# Reshaping a nanobody against a PEP-CTERM protein

The target is a PEP-CTERM protein-sorting domain-containing protein from the Telluria group.

Target sequence: MQATLIRTAFAAALLCSGAAQAGTIDTHAFTLDSAGDGPAADIALIGDDANRATFSLDGLMRHMHSSVDSAGVPSASTDSPAQAGYGIGVKSGYRITGLTISGTFSGSLAPADGGAAGNDIGLSFVAWPPGQVPLWSNYAHAVDLDGDHAFSVTLGTQALRGEFLLGVLGSATASADSALFHDDATDTDSWLGSAAQVRVGNLVLTVDVAPVPEPQAWLMLLGGMGALGAWRRRVSAARNASQQ

Starting nanobody: QVQLQESGGGLVQAGGSLRLSCAASGNIFNIIIMGWYRQAPGKERELVASIIGRAFTIYADSVKGRFTISRDNAKNTVYLQMNSLKPEDTAVYYCAAIPYRAGYLNPYDASAYDYWGQGTQVTVSS

This is the structural model for those sequences.
Amino acid sequence: MQATLIRTAFAAALLCSGAAQAGTIDTHAFTLDSAGDGPAADIALIGDDANRATFSLDGLMRHMHSSVDSAGVPSASTDSPAQAGYGIGVKSGYRITGLTISGTFSGSLAPADGGAAGNDIGLSFVAWPPGQVPLWSNYAHAVDLDGDHAFSVTLGTQALRGEFLLGVLGSATASADSALFHDDATDTDSWLGSAAQVRVGNLVLTVDVAPVPEPQAWLMLLGGMGALGAWRRRVSAARNASQQ
Amino acid sequence: QVQLQESGGGLVQAGGSLRLSCAASGNIFNIIIMGWYRQAPGKERELVASIIGRAFTIYADSVKGRFTISRDNAKNTVYLQMNSLKPEDTAVYYCAAIPYRAGYLNPYDASAYDYWGQGTQVTVSS
Repeated sequence: MQATLIRTAFAAALLCSGAAQAGTIDTHAFTLDSAGDGPAADIALIGDDANRATFSLDGLMRHMHSSVDSAGVPSASTDSPAQAGYGIGVKSGYRITGLTISGTFSGSLAPADGGAAGNDIGLSFVAWPPGQVPLWSNYAHAVDLDGDHAFSVTLGTQALRGEFLLGVLGSATASADSALFHDDATDTDSWLGSAAQVRVGNLVLTVDVAPVPEPQAWLMLLGGMGALGAWRRRVSAARNASQQ
Repeated sequence: QVQLQESGGGLVQAGGSLRLSCAASGNIFNIIIMGWYRQAPGKERELVASIIGRAFTIYADSVKGRFTISRDNAKNTVYLQMNSLKPEDTAVYYCAAIPYRAGYLNPYDASAYDYWGQGTQVTVSS
């Protein structure tokens, strides 16, 4: 009988456990895990205080950047879609009281005379709580931005417990149409280029947290629910028997 | 303005498979939910499946375990993989979308969907 088989199985189990924990961020009130969306879901904890945690949404910032220049061609465009999913597990003794996403959209537009330039940037955010209740959503959006646009949007104030998903969907789009220039002296045409760009910076997720009320309040609540449950079972049993 | 175009419908034998595609174009980053509805002759339009990003899926009870909704990261395209098809699955299948919105959403409410495709026929023969 070979002792080597037992040691091999033990080592394999440890390696699987280590790999399964990669990418989990642990705060005092909840865990956060990137739910398999690759580099766009890259996220960093930047603060973990008594009543809030803050995260930099680094992957979304890197992917939501579009820039075009149409010089030499009639037009150019690009878009930079990004999406990220985060699994959130709220620890016993806590609740989440707010989810806020803030940032700054920045863009520029440089149309040629007779050309055009445009941009469009937006983020949509969804919290998917347990059960089949309606989803919570919000968004931020800017069109044809030439400058900065700060935003701060909250997904709701209802307390969240247990496990849920936070989804963020976004895109940064830029387009440029050249102006046609005809040089009469050389009898040639050329495309005078337009340019556009748009991006998001300082993209932060803020998670507000609070402790669950004192145990004495819970004991009173549980006692009341227990009494109602017992009463309902007795009423339901009596109704079923009378219907027979 | 968003345009939705379905493809991939057709005739298939019972027990077979089809994959439907829905390509979205226009102002597409404003779309928070995409999904599939179907309408059989003489029946009301019903939800088949919905997806938010890639992380949350909803299925009608009649298709759970047989149908899978998914989204292509690069193409703004949503797919419906339909396996173990039954004659009862015969219908026109519609792609639908809910634009961005503050507050809460109800994927089961057809009136919440602002954008609809033209539909693609799926016919499952015995």

The site is a patch of strands with an adjoining loop. The binder's CDR2 rests against target Gln83, Val126 and Trp128, with CDR1 nearby, while CDR3 makes backbone hydrogen bonds to target Leu135 and Ser137. Numbering is sequential along each chain, not by an antibody scheme.

All structures and binding outcomes here are computed, not measured. Each mutant of the binder is built from and compared with the incumbent, the best design so far.

## 1. Tyr100Arg/Tyr104Met

The Tyr100Arg/Tyr104Met change in CDR3 is predicted to help binding, and this mutant becomes the incumbent. Arg100 lies against target Tyr139, as the tyrosine did. Met104 keeps target Pro134 and also reaches Trp136, while binder Ile52 leaves target Val126. Flexible methionine may fit those rings better, but neither substitution can be credited alone.

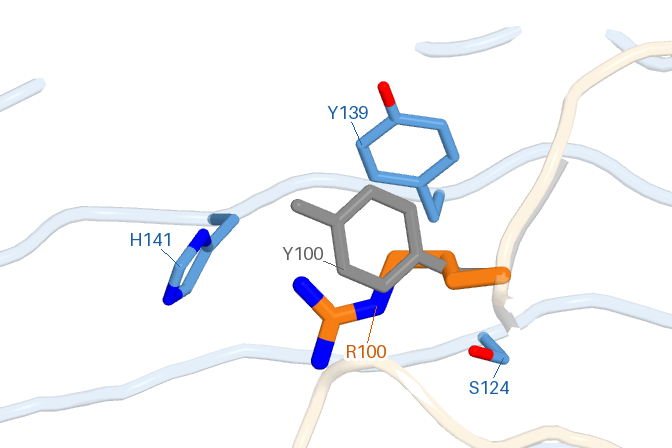
Tyr100Arg, with the old side chain in gray, the new in orange, and target Ser124, Tyr139 and His141 in blue. Throughout, dashed lines are the polar contacts of just the one model drawn; the text goes by what most predictions agree on, which may be fewer bonds.

## 2. Met104Lys/Pro107Ser

Consider Met104Lys/Pro107Ser, which sharply worsens predicted binding and is dropped. In the incumbent, Met104 touches target Pro134 and Trp136, and Pro107 touches target Leu135. The mutant cannot be placed reliably. Polar side chains may suit this nonpolar stretch poorly, and losing proline could loosen CDR3.

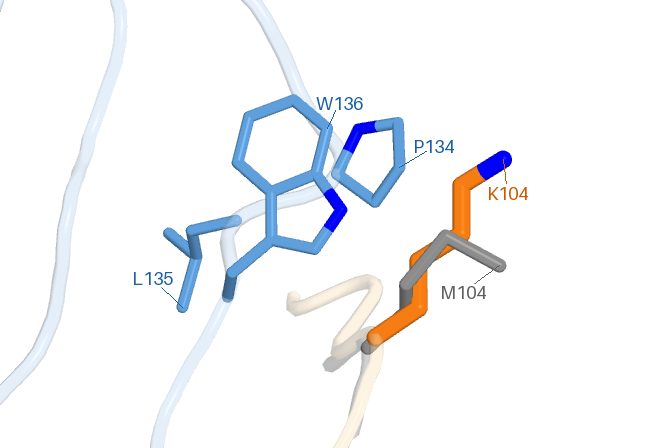
Met104Lys beside target Pro134, Leu135 and Trp136.

## 3. Ala102Ile

The binder with Ala102Ile is a much weaker predicted hit than the incumbent, so alanine stays. Ala102 sits against target Asn138, and with isoleucine no dependable binding arrangement emerges. There may be too little room for a branched side chain.

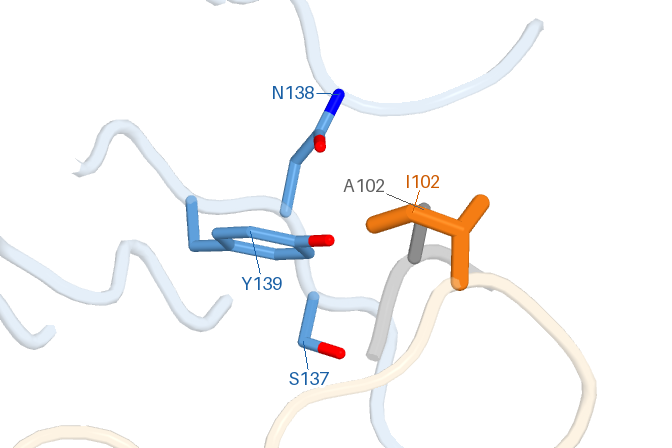
Ala102Ile laid onto the incumbent's pose, with target Ser137, Asn138 and Tyr139.

## 4. Arg100Lys/Met104Arg

Following Arg100Lys/Met104Arg, predicted affinity falls far below the incumbent's, and both are discarded. Arg100 and Met104 ordinarily cover target Tyr139, Pro134 and Trp136; where their replacements sit is uncertain. Both mutants with a positive charge at 104 fare badly, hinting at a nonpolar preference, though each carries another substitution.

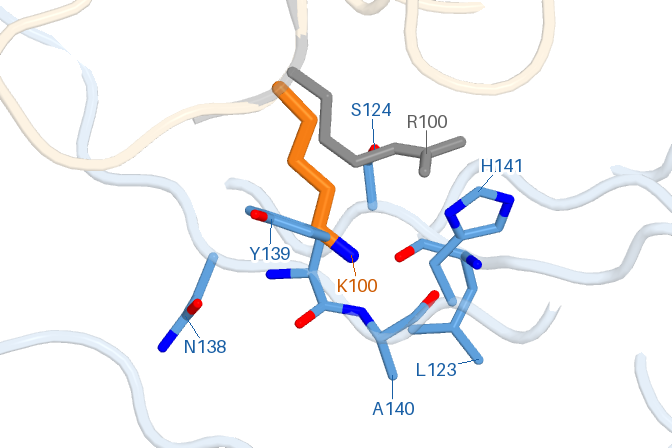
Arg100Lys laid onto the incumbent's pose, near target Ser124, Tyr139 and His141.

## 5. Gly53Arg

The Gly53Arg change in CDR2 is predicted to hurt binding severely and is not kept. Gly53 only grazes target Gln83 and Leu169, and the mutant yields no trustworthy complex. A long, charged side chain may be hard to bury against these largely nonpolar strands.

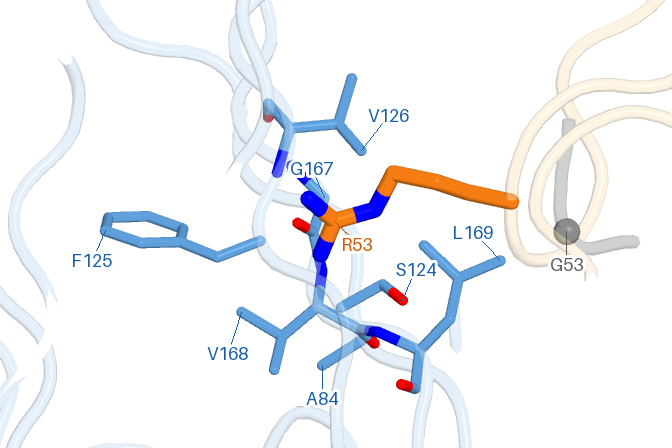
Gly53Arg laid onto the incumbent's pose, near target Val126, Gly167 and Leu169.

## 6. Gly103Thr

Consider Gly103Thr, which greatly worsens modelled binding, leaving the incumbent in place. Gly103 hydrogen-bonds to target Ser137, backbone to backbone. The mutant's placement is unresolved, but threonine's branching next to the backbone might disturb this part of CDR3.

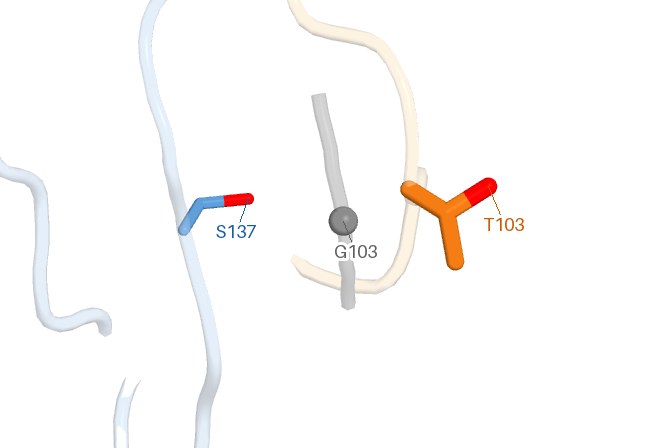
Gly103Thr laid onto the incumbent's pose, beside target Ser137.

## 7. Gly53Ile/Gly103Leu

The binder with Gly53Ile/Gly103Leu is a weaker predicted hit, so both glycines remain. Ile53 packs against target Gln83 and Gly167. Leu103 preserves the backbone pairing with target Ser137, which therefore does not require glycine. Binder Ile52 regains target Val126, but binder Arg54 loses its backbone hydrogen bond to target Gln83. That loss may matter, though the two substitutions cannot be separated.

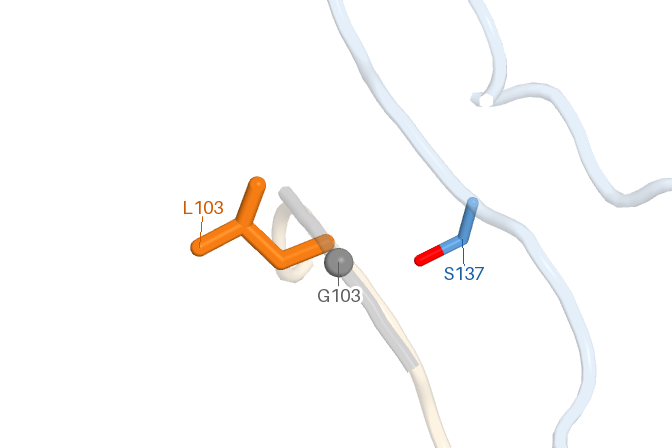
Gly103Leu beside target Ser137.

## 8. Arg101Gln

Following Arg101Gln, predicted affinity is roughly maintained, and the incumbent stays. Both residues hydrogen-bond to target Ser137 through the backbone, which may explain why the positive charge seems dispensable.

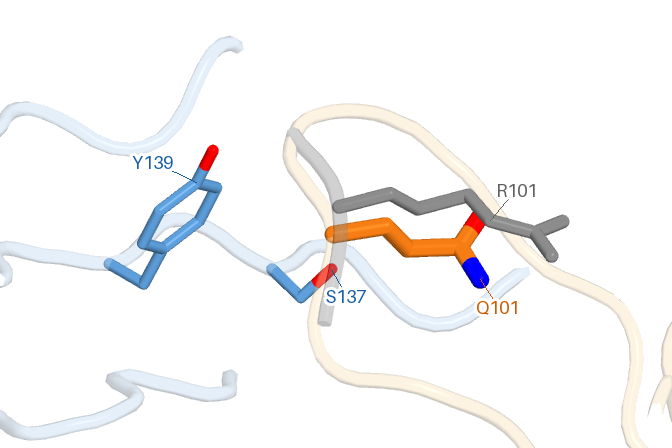
Arg101Gln with target Ser137 and Tyr139.

## 9. Ala112Asp

The Ala112Asp change is predicted to help binding and is carried forward. Neither residue at this CDR3 position touches the target consistently, so the contacts do not explain the gain.

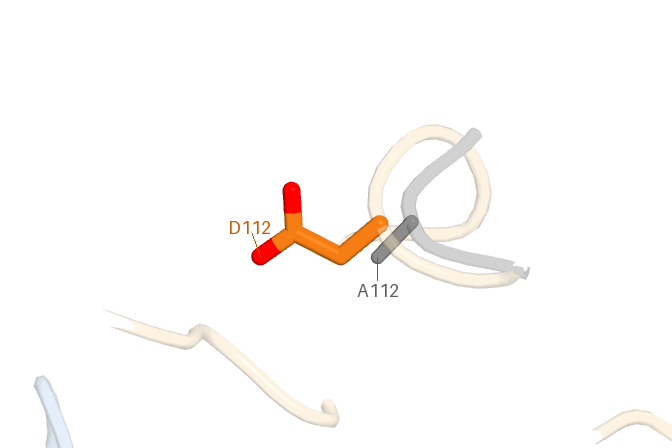
Ala112Asp, with no target residue close enough to draw.

## 10. Ala55Phe

Consider Ala55Phe, which improves predicted binding and joins the incumbent. Ala55 merely brushes target Ala12, whereas phenylalanine lies across target Gln83, Ala84, Gly85 and Gly167 as the binder shifts position. The small alanine and glycines probably leave a shallow hollow in the strands that a flat ring can fill.

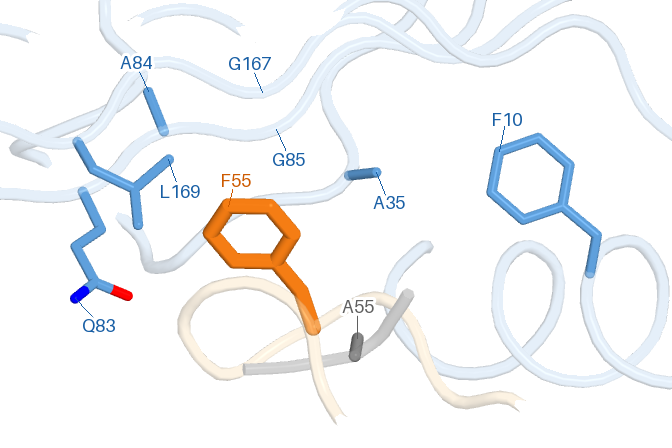
Ala55Phe with target Gln83, Ala84, Gly85 and Gly167.

## 11. Phe56Glu

The binder with Phe56Glu is a stronger predicted hit and takes over as incumbent. Phe56 contacts target Phe10, Gly85, Trp128, Leu165 and Leu166. Glutamate instead rests on target Trp128 and Pro130, hydrogen-bonding to Trp128 and the backbone of Gly131.

Binder Phe55 also gains target Trp128 and Leu169, and binder Ile32 gains target Ser124. The new bonds and packing apparently outweigh the losses, which include binder Arg54's salt bridge to target Asp37 and a hydrogen bond from binder Gly103 to target Ser137.

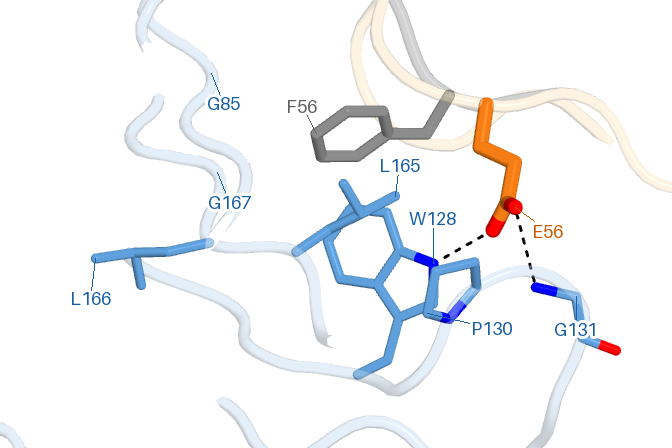
Phe56Glu with target Trp128, Pro130, Gly131 and Leu165.

## 12. Arg54His/Phe55Val

Following Arg54His/Phe55Val, predicted affinity decreases, and the pair is dropped. His54 hydrogen-bonds to target Asp37 but lacks arginine's backbone bond to target Gln83. Val55 touches only target Trp128 and Leu165, giving up the ring's broad coverage. The binder shifts, and its Phe29 leaves target Asp79, Pro81 and Ser171. Losing the ring at 55 is a plausible cause, though His54 may contribute.

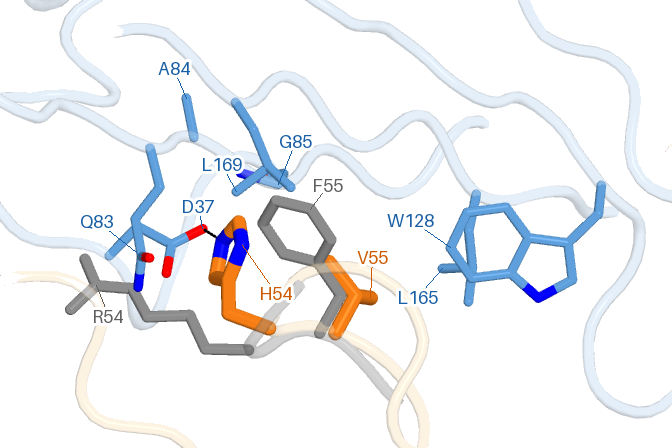
Arg54His/Phe55Val with target Asp37, Gln83, Trp128 and Leu165.

## 13. Leu105Ile

The Leu105Ile change is about neutral for predicted binding, so leucine stays. Both residues pair backbones with target Leu135 and lean on Ser137, although binder Ile32 slips off target Ser124 in the mutant. The backbone bond seems to matter more than where the side chain branches.

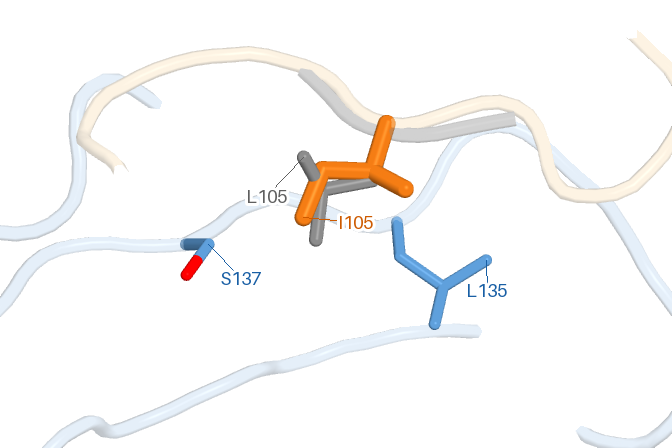
Leu105Ile with target Leu135 and Ser137.

## 14. Glu56Ile

Consider Glu56Ile, which worsens computed binding and is set aside. Isoleucine touches target Trp128 and Leu165 but cannot make glutamate's hydrogen bonds to target Trp128 and Gly131. Binder Ile52 and Phe55 also lose contact with that tryptophan. Glutamate outranks both phenylalanine and isoleucine, suggesting that this spot rewards a hydrogen-bond acceptor.

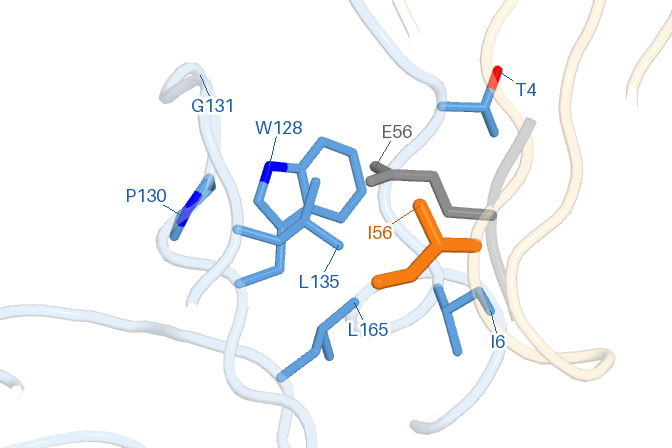
Glu56Ile with target Trp128, Pro130, Gly131 and Leu165.

## 15. Gly53Met

The binder with Gly53Met is predicted to be comparable to the incumbent, which is retained. Where glycine makes little contact, methionine reaches target Val126, Gly167, Val168 and Leu169. However, binder Phe55 loses target Leu169 and binder Ile32 loses target Ser124, so gains and losses may cancel. There appears to be room for a flexible, uncharged side chain.

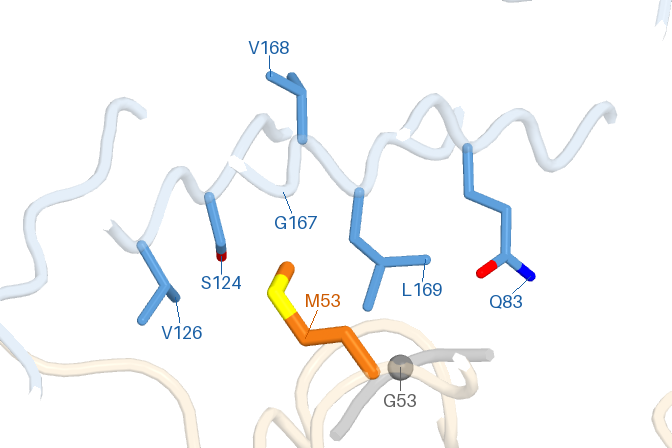
Gly53Met with target Val126, Gly167, Val168 and Leu169.

## 16. Phe29Ser

Following Phe29Ser in CDR1, predicted affinity holds about level, and the incumbent is unchanged. Phe29 lies against target Asp79, Pro81 and Ser171, while serine only skims target Asp120 and Ser171. The ring may gain little from this fairly polar patch.

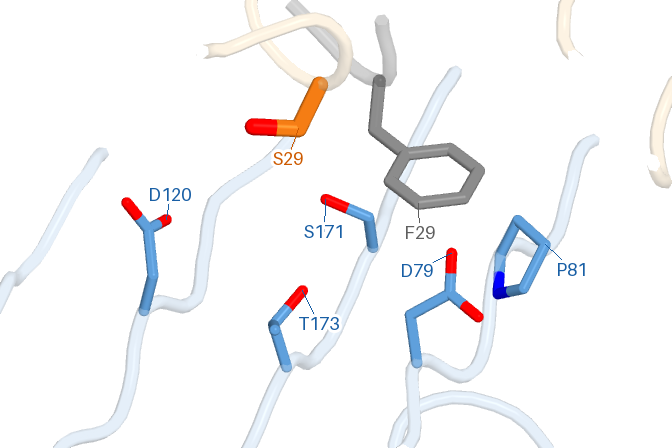
Phe29Ser with target Asp79, Pro81, Asp120 and Ser171.

## 17. Met104Phe

The Met104Phe change is predicted to hurt binding, so methionine stays. Both side chains touch target Pro134 and Trp136, and binder Gly103 even gains a hydrogen bond to target Ser137. The contacts leave the decline unexplained, though a rigid ring may fit less comfortably.

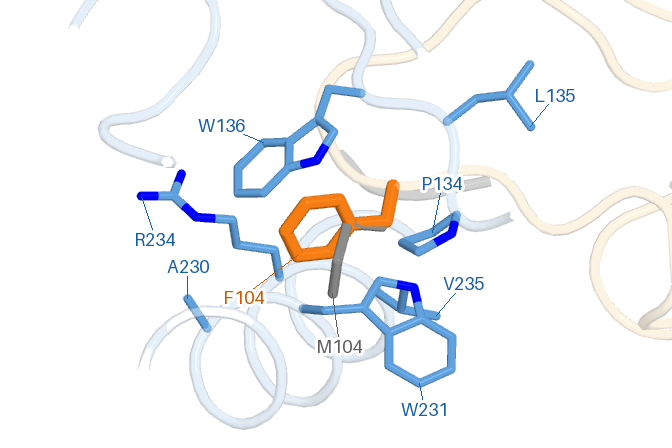
Met104Phe, with the old binder laid onto the new pose, near target Pro134, Leu135 and Trp136.

## The final design

The best design is mutant 11, which carries Tyr100Arg/Tyr104Met, Ala112Asp, Ala55Phe and Phe56Glu. It is predicted to bind far better than the starting nanobody, and its interface is modelled with confidence.

Final sequence: QVQLQESGGGLVQAGGSLRLSCAASGNIFNIIIMGWYRQAPGKERELVASIIGRFETIYADSVKGRFTISRDNAKNTVYLQMNSLKPEDTAVYYCAAIPRRAGMLNPYDASDYDYWGQGTQVTVSS

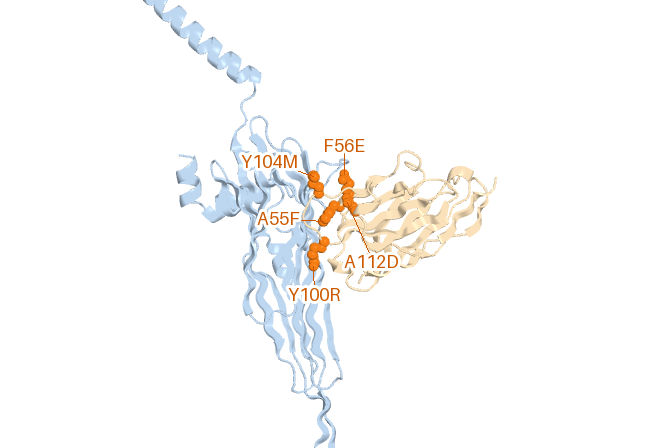
The final complex, with the target pale blue, the binder pale orange and side chains that differ from the start as orange spheres.

## What this target wants

The predictions favor a binder anchored by two loops. In CDR2, they favor an aromatic ring at 55, spread over the small target residues Ala84, Gly85 and Gly167, beside a glutamate at 56 that accepts hydrogen bonds from target Trp128 and Gly131.

In CDR3, they favor backbone pairing of binder 103 and 105 with target Ser137 and Leu135. Small residues do best at binder 102 and 103, and either leucine or isoleucine serves at 105. Arginine at 100 and flexible, nonpolar methionine at 104 are favored as a pair, against target Tyr139 and Trp136 respectively. Binder Asp112 helps without a lasting contact, while Ser29, Met53 and Gln101 are each tolerated.

The predictions argue against arginine at binder 53, phenylalanine or isoleucine at 56, beta-branched residues at 102 or 103, and phenylalanine at 104. Shrinking 55 or putting a positive charge at 104 also looks risky, although the evidence on that charge comes only from double mutants.